Interviewer: A tryptophan on one of the target's helices stands out at this site, with phenylalanines and arginines nearby. The target is a monooxygenase from Rhodobacterales, possibly just one domain, and the binder is a 94-residue minibinder.

Target: MILALVQIPLSGPKRDHDAVAAQSLVSARFFRAVPGLRRKYYLNSEQGGGGVYEFATREDALAWFDGGWADWMQGRFGARPVLTLFDVPVVLDNVAAEVRVDGATVTPDWPEPPDEALARARPGWPLPTADQ

Starting binder: MEEALRRALARADEVIREIVEEARRIKRELERKGYPDIEEGIQLDLSIAVNAAKYLIVAAALEGVDFSEEEKEEVRRRVHERVKELLEELEREE

Computed backbone of the complex, before any changes:
């Protein structure tokens, strides 16, 4: 699995939250069809915009990003995106209550965390279920 | 190749016009609501959407056909140039 971080510097003030949401939907319908794209987060910050892309494979991520994407954005929009690709060896997913190593769900042999950690994590802590 | 390219160019004409119209609609709505300094954001999202559409149009045109690398590059080039042409034309109409 590959996580791609895209940062796009903007010269103006931080964009309004509702404006970003409305504007982002123009592209979102196309990203639904991008091969291997599992998830995209549209980002807004004081330093600009961006996206976090979760791709199934490096090949899918490279197929998306190597096709002149950065040159297109710089030429068309006027700011060059900064791209960083990360290999993702391990995912802890507390919503699904699983750990994945290289994309495969594992059952780690973990000691119970200390009582101090459990006390801080108790609200909303997902617990593994024995019947899954 | 000729049929795949013809379909790709026709699809580009349809999709790019839809994207620009949608962006214009959103811009008018944001202006009506009084949001300041929206042009940079509109141009950012327009650029992202057009690039995503262009990528998918090319991917669809190349699917299921054993094109040479030279032929694939020609399809990419022709679609890219048509998309640029469409954007320039539509921007002059506004």
């Amino acid at each position: 699995m590959i996580l791609a971080l895209v940062q796009i510097p903007l010269s103006g003030p931080k964009r309004d939250h509702d404006a970003v949401a409305a504007q982002s939907l123009v592209s979102a319908r196309f990203f639904r069809a991008v091969p291997g794209l599992r998830r995209k987060y549209y980002l807004n910050s004081e330093q600009g915009g961006g996206g976090v892309y979760e791709f199934a494979t490096r090949e899918d991520a490279l197929a998306w990003f190597d096709g002149g994407w950065a040159d297109w954005m710089q030429g068309r929009f006027g700011a060059r995106p900064v791209l960083t690709l990360f290999d993702v060896p391990v995912v802890l997913d507390n919503v699904a209550a699983e750990v994945r190593v290289d994309g495969a769900t594992v059952t780690p042999d973990w000691p119970e965390p200390p009582d101090e950690a459990l006390a801080r994590a108790r609200p909303g802590w997902p617990l593994p279920t024995a019947d899954q | 190749m000729e049929e795949a390219l013809r379909r790709a160019l026709a699809r580009a004409d349809e999709v790019i016009r839809e994207i620009v119209e949608e962006a214009r609609r959103i811009k008018r709505e944001l202006e009506r609501k009084g949001y300041p300094d929206i042009e940079e954001g509109i141009q950012l999202d327009l650029s992202i959407a057009v690039n995503a559409a262009k990528y998918l149009i090319v991917a669809a045109a190349l699917e299921g056909v054993d094109f040479s690398e030279e032929e694939k590059e020609e399809v990419r080039r022709r679609v890219h140039e048509r998309v640029k042409e469409l954007l320039e034309e539509l921007e002059r109409e506004e």

How do they meet?

Designer: All structures and binding outcomes here come from a model, not from measurement. That tryptophan, the target's W72, meets the binder's second and third helices. The second also runs across the target's F31, W64, M73 and F77, while the first lies along its V26, R29 and F30.

Interviewer: The first trial makes two replacements in the binder, L30V and L46N. What happens?

Designer: Predicted affinity falls. On the first helix, L30 rests against the target's A19 and Q23, whereas the shorter valine only grazes A19. Position 46 makes little contact either way, and the binder's E22 loses its salt bridge to the target's R29. Lost packing may contribute, but the replacements aren't separated.

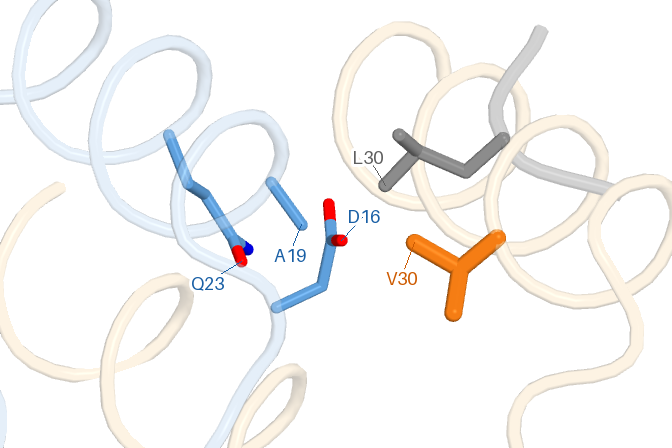
Binder L30V near the target's D16, A19 and Q23, with the old side chain gray, the new one orange and target residues blue. Each close-up shows one of several predicted models, with close polar atoms joined by dashes; the text follows the consensus of the predictions, so the two can differ.

Interviewer: And I19H, on the same helix?

Designer: It is predicted to bind more weakly. Histidine keeps isoleucine's contact with the target's F30 and adds V26, but the binder's E22 loses both V26 and R29. A polar ring probably suits this greasy patch poorly. The starting design remains the running best.

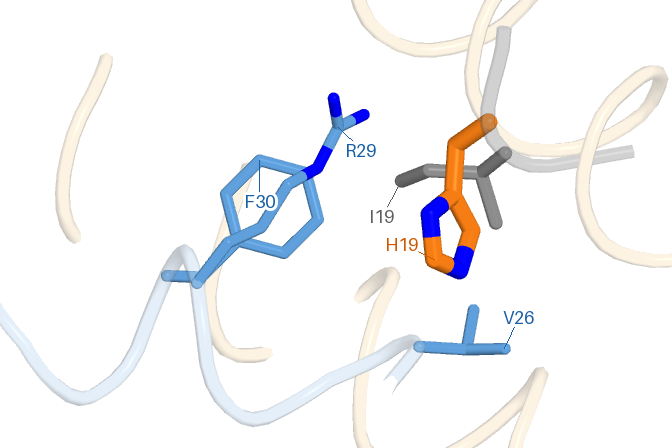
Binder I19H with the target's V26, R29 and F30.

Interviewer: What about N51F, on the second helix?

Designer: Predicted affinity rises. Asparagine touches only the target's W72, while phenylalanine reaches W64, G68 and W69 as well. The ring plausibly buries more of this aromatic surface than the small amide can. N51F enters the running best.

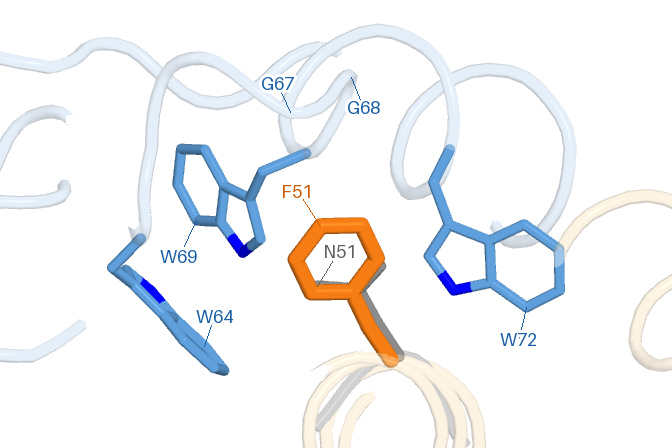
Binder N51F among the target's W64, G67, G68, W69 and W72.

Interviewer: Suppose F51W comes with D37E and I38V.

Designer: The design ranks about the same, so none is kept. Tryptophan adds the target's G67 and a hydrogen bond to the backbone of W64. In the binder's loop, position 38 loses its backbone hydrogen bond to the target's Q23, and position 37 its faint touch on P13. Gains and losses may cancel, or each may matter little.

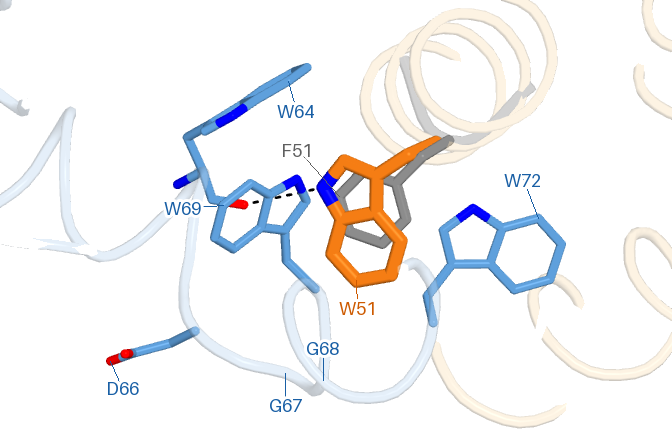
Binder F51W with the target's W64, G67, G68, W69 and W72.

Interviewer: How do A53P, L56K and L87F fare together?

Designer: Predicted affinity falls sharply, and the model finds no reliable placement for the binder. Previously, A53 and L56 cover the target's F30, L56 also meets A33 and V34, and L87 lies on W72 and R76. Proline can disrupt a helix, and lysine brings charge to a nonpolar patch, so there are several suspects.

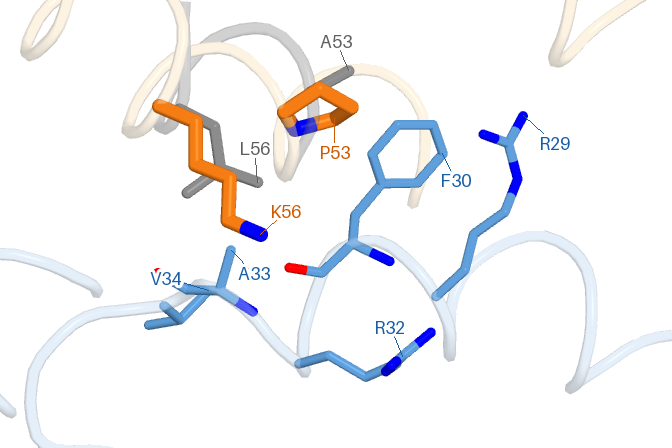
Binder L56K and A53P, overlaid on the earlier pose, near the target's F30, A33 and V34.

Interviewer: And D37G alone?

Designer: Predicted binding is essentially unchanged, and glycine isn't adopted. The loop aspartate only brushes the target's P13, and glycine makes no lasting contact, so there seems little to lose in this design.

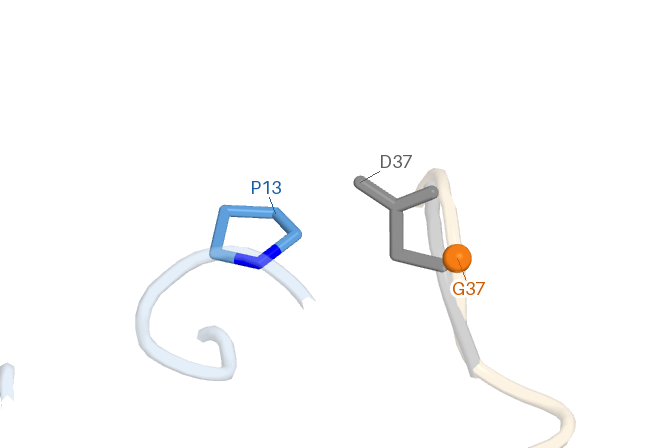
Binder D37G near the target's P13.

Interviewer: What does pairing E18L with L56K do?

Designer: That variant is predicted to bind much worse. Leucine at 18 cannot form glutamate's salt bridge with the target's R29. Lysine at 56 keeps the target's A33 but loses F30 and V34. An ion pair and a hydrophobic contact go together, and either could matter.

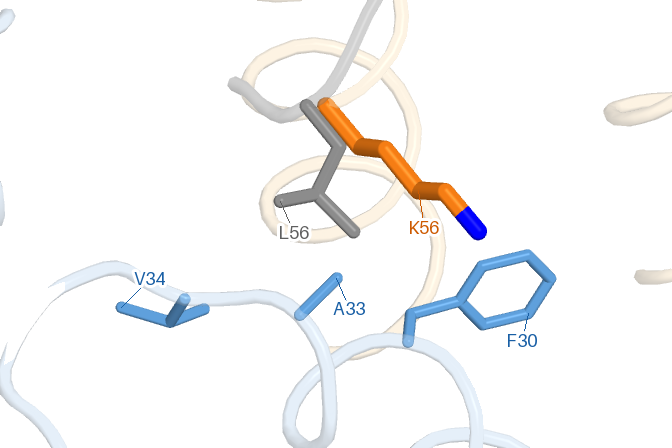
Binder L56K beside the target's F30, A33 and V34.

Interviewer: What about A23F with Y55F?

Designer: It is predicted to bind more tightly, and both join the running best. On the first helix, A23 has no stable contact, but phenylalanine reaches the target's Q23 and V26. On the second, F55 lacks tyrosine's hydroxyl and stays against the target's P35, A63 and W64, though not V34. The added packing at 23 is a plausible cause, but neither replacement appears alone.

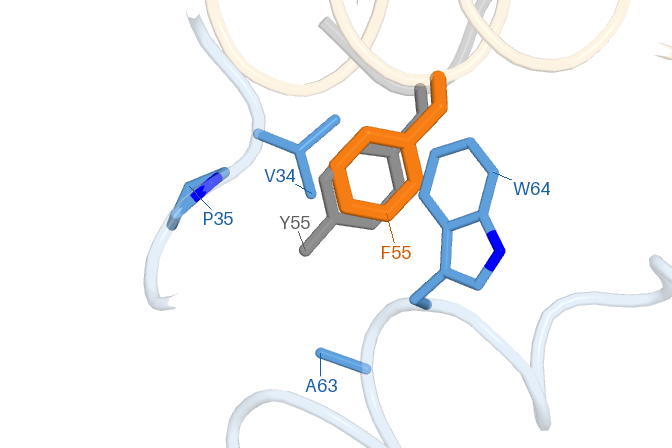
Binder Y55F with the target's V34, P35, A63 and W64.

Interviewer: How about Q43R, early in the second helix?

Designer: Predicted affinity holds about level, so glutamine stays. Both residues hydrogen bond to the backbone of the target's R76 and touch F77. Arginine adds packing on R76, but also brings like charges together, which may offset it.

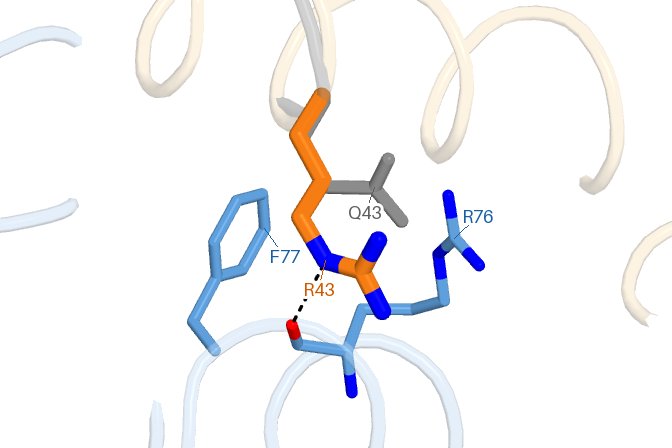
Binder Q43R beside the target's R76 and F77.

Interviewer: The next trial combines D13E, I48R and F67L.

Designer: It ranks far lower. Binder positions 13 and 67 have no persistent target contact before or after, so suspicion falls on 48. Isoleucine sits against the target's F31 and M73. Arginine gives up M73, touches the target's Y42 and approaches the target's K40. Putting a positive charge in a hydrophobic spot beside another is probably costly.

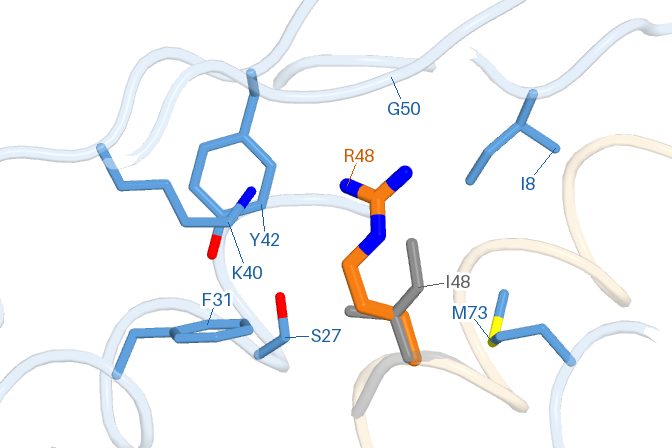
Binder I48R among the target's F31, K40, Y42 and M73.

Interviewer: What follows from E18K, E40K and D45A?

Designer: They are predicted to weaken binding greatly, leaving no trustworthy pose. In the running best, E18 pairs with the target's R29, E40 hydrogen bonds to S11 and G12, and D45 pairs with R15 and hydrogen bonds to Q23. Removing these acids and adding lysines likely clashes with such an arginine-rich site, though the blame can't be divided.

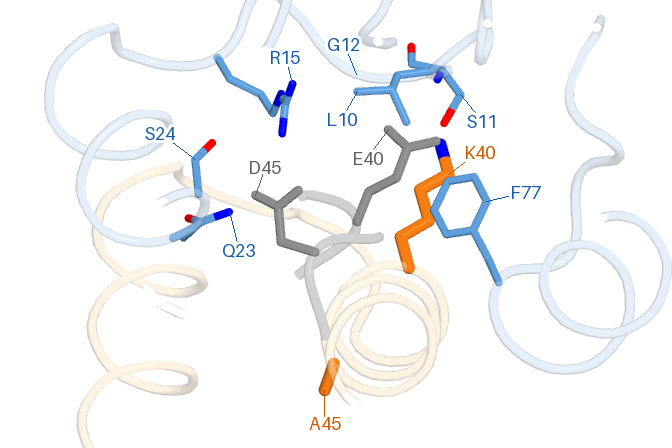
Binder E40K and D45A, overlaid on the earlier pose, near the target's S11, G12, R15 and Q23.

Interviewer: And D45A with A52L and E91G?

Designer: Predicted affinity falls steeply, again without a dependable pose. The acids that pair with the target's R15 and R76 are both gone. Leucine may also be too large where the binder's A52 fits against the target's F31 and W64.

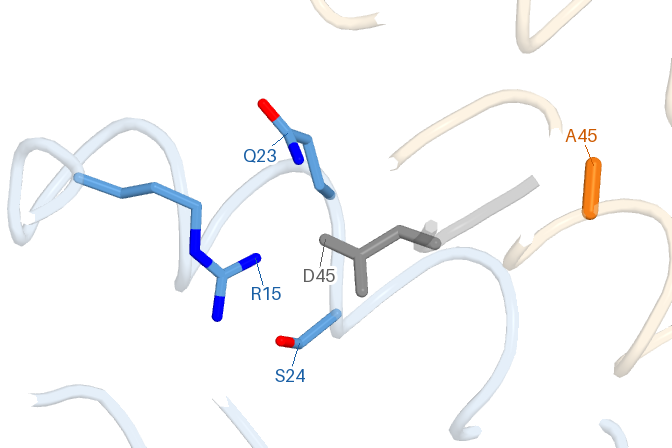
Binder D45A, overlaid on the earlier pose, near the target's R15, Q23 and S24.

Interviewer: Take E18D, I42Y and L56Y.

Designer: The design is predicted to bind far more weakly. The shorter acid at 18 no longer pairs with the target's R29, and the binder's E22 lets go of it too. Tyrosine at 42 loses the target's Q23, and tyrosine at 56 keeps F30 and A33 but loses V34. Reach and shape may matter alongside charge, but no single cause is isolated.

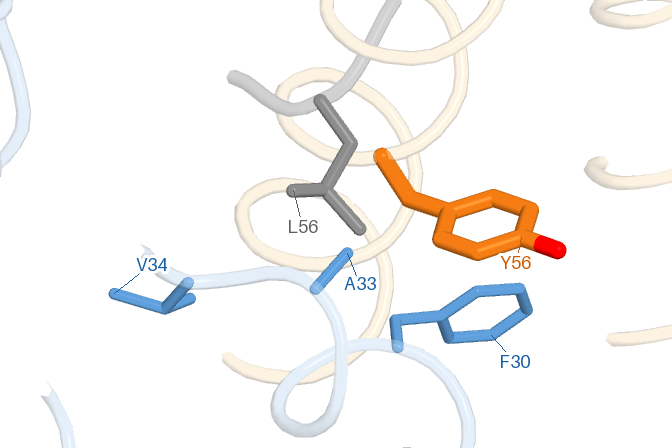
Binder L56Y beside the target's F30, A33 and V34.

Interviewer: What does Q43S do by itself?

Designer: It ranks much lower, and the binder adopts a different pose. Glutamine's contact with the target's F77 disappears, while serine lies against R76 with a hydrogen bond between their backbones. Those local changes don't readily explain so large an effect.

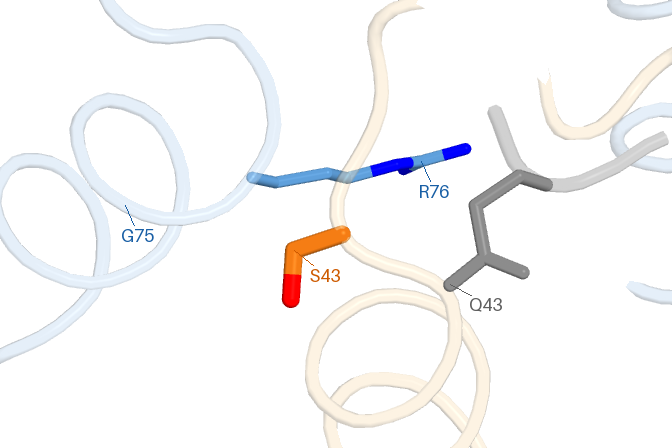
Binder Q43S near the target's G75 and R76, with the old binder overlaid on the new pose.

Interviewer: And Q43S together with E69P?

Designer: That is predicted to bind far worse, with no convincing placement. E69, on the third helix, has no regular contact with the target. Proline could disturb that helix, but Q43S alone already causes a large predicted drop in this background.

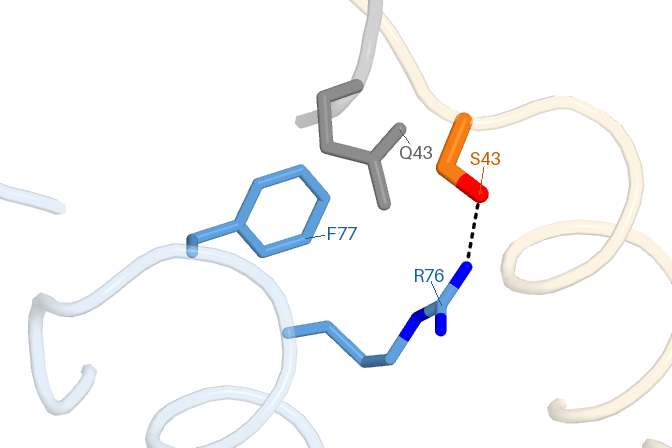
Binder Q43S with the target's R76 and F77.

Interviewer: What about Y35K, Q43S and F51A?

Designer: This combination is predicted to bind better, and all three pass into the running best. In the loop, lysine keeps tyrosine's contact with the target's D16 and adds a salt bridge to D18. The binder's D37 now pairs with the target's R15, and S43 hydrogen bonds to R76. A51 keeps only W72 of phenylalanine's contacts.

The new ion pairs may help, but the contacts don't fully explain the result. Serine hurts earlier and phenylalanine helps, so the preferences at 43 and 51 appear to depend on the rest of the binder.

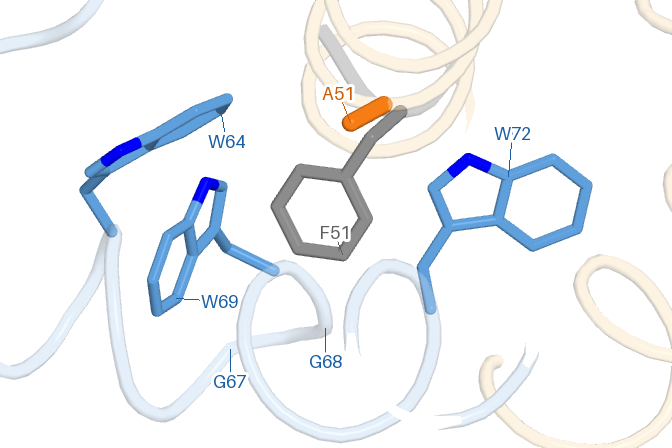
Binder F51A with the target's W64, G67, G68, W69 and W72.

Interviewer: How do V15W, I19V and K84M compare?

Designer: Predicted affinity hardly moves, and they are left behind. Positions 15 and 19 still cover the target's F30, with V19 adding V26, and M84 adds R76 to lysine's contact with W72. The binder's E22 loses its salt bridge to R29, so that pairing looks dispensable here.

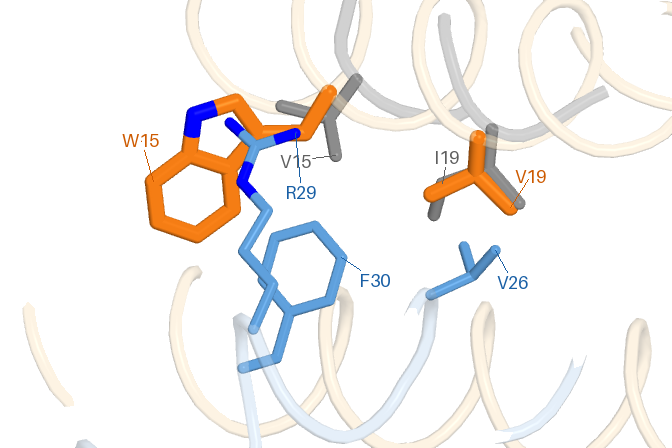
Binder I19V and V15W near the target's V26, R29 and F30.

Interviewer: And I48V, A49M and F55M, all on the second helix?

Designer: Predicted affinity falls a long way. V48 retains the target's F31 and M73, and M49 adds F30 to alanine's V26 and S27. M55 keeps W64 but loses V34, P35 and A63, all of which F55 touches in the running best. Losing the ring's broad coverage may hurt, as may crowding at 49 or a looser fit at 48.

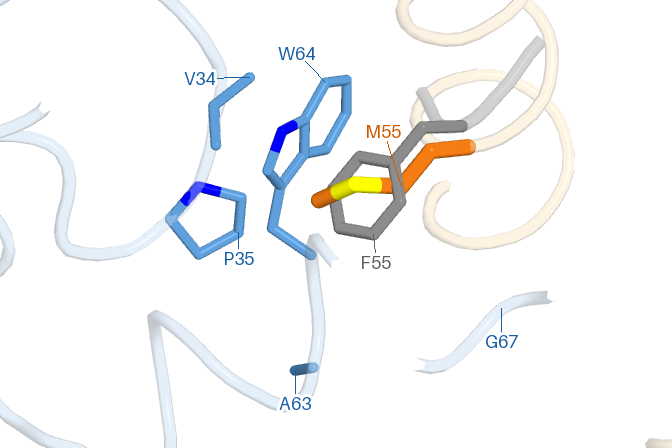
Binder F55M with the target's V34, P35, A63 and W64.

Interviewer: What happens with F23K, I48V and A51V?

Designer: The variant ranks far lower, and its pose moves. K23 keeps the target's V26 and hydrogen bonds to Q23 instead of packing against it. V48 loses F31 and M73, V51 moves from W72 to S27, and the binder's D37 leaves R15. The second helix seems to lose its seating, though no one replacement can be blamed.

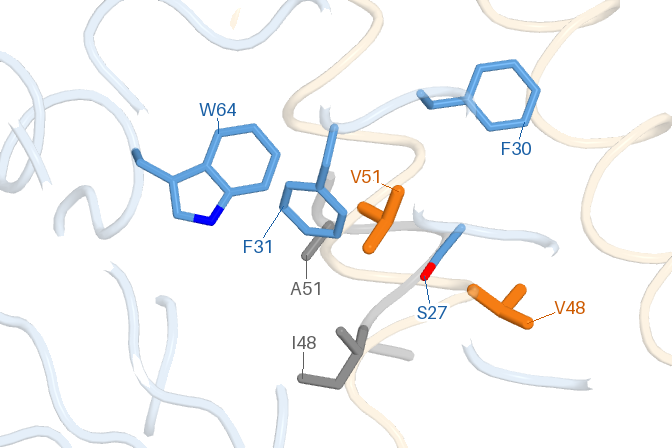
Binder I48V and A51V near the target's S27, F30, F31 and W64, with the old binder overlaid on the new pose.

Interviewer: Which design comes out best overall?

Designer: The one from the Y35K, Q43S and F51A trial. Relative to the start it carries A23F, Y35K, Q43S, N51A and Y55F. It is predicted to bind far better, and its interface is modelled with confidence.

Final binder: MEEALRRALARADEVIREIVEEFRRIKRELERKGKPDIEEGISLDLSIAVAAAKFLIVAAALEGVDFSEEEKEEVRRRVHERVKELLEELEREE

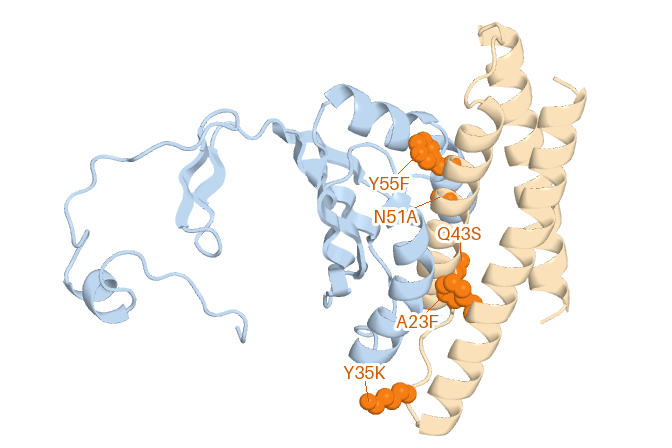
The final complex, with the target pale blue, the binder pale orange and side chains that differ from the start as orange spheres.

Interviewer: So what does this target want from a binder?

Designer: The predictions favor a largely nonpolar second helix. The binder's L44 lies on the target's I8, L10 and F77, I48 on F31 and M73, and L56 on F30, A33 and V34, with alanines at 49, 52 and 53 where the surfaces come close. The second and third helices both cover the target's W72. Phenylalanines at binder positions 23 and 55, and nonpolar side chains at 15 and 19, extend the packing.

Around that core, they favor complementary charges: the binder's E18 toward the target's R29, D37 and D45 toward R15, E40 toward R80, E91 toward R76, and K35 toward D18.

They disfavor histidine at 19 and combinations that put charge at 48 or 56, strip out several acids, or place proline in the second helix. Most of that evidence comes from grouped replacements, so it is less certain for any one position. Positions 43 and 51 are best judged in context, since serine and alanine there rank higher only as a set with K35.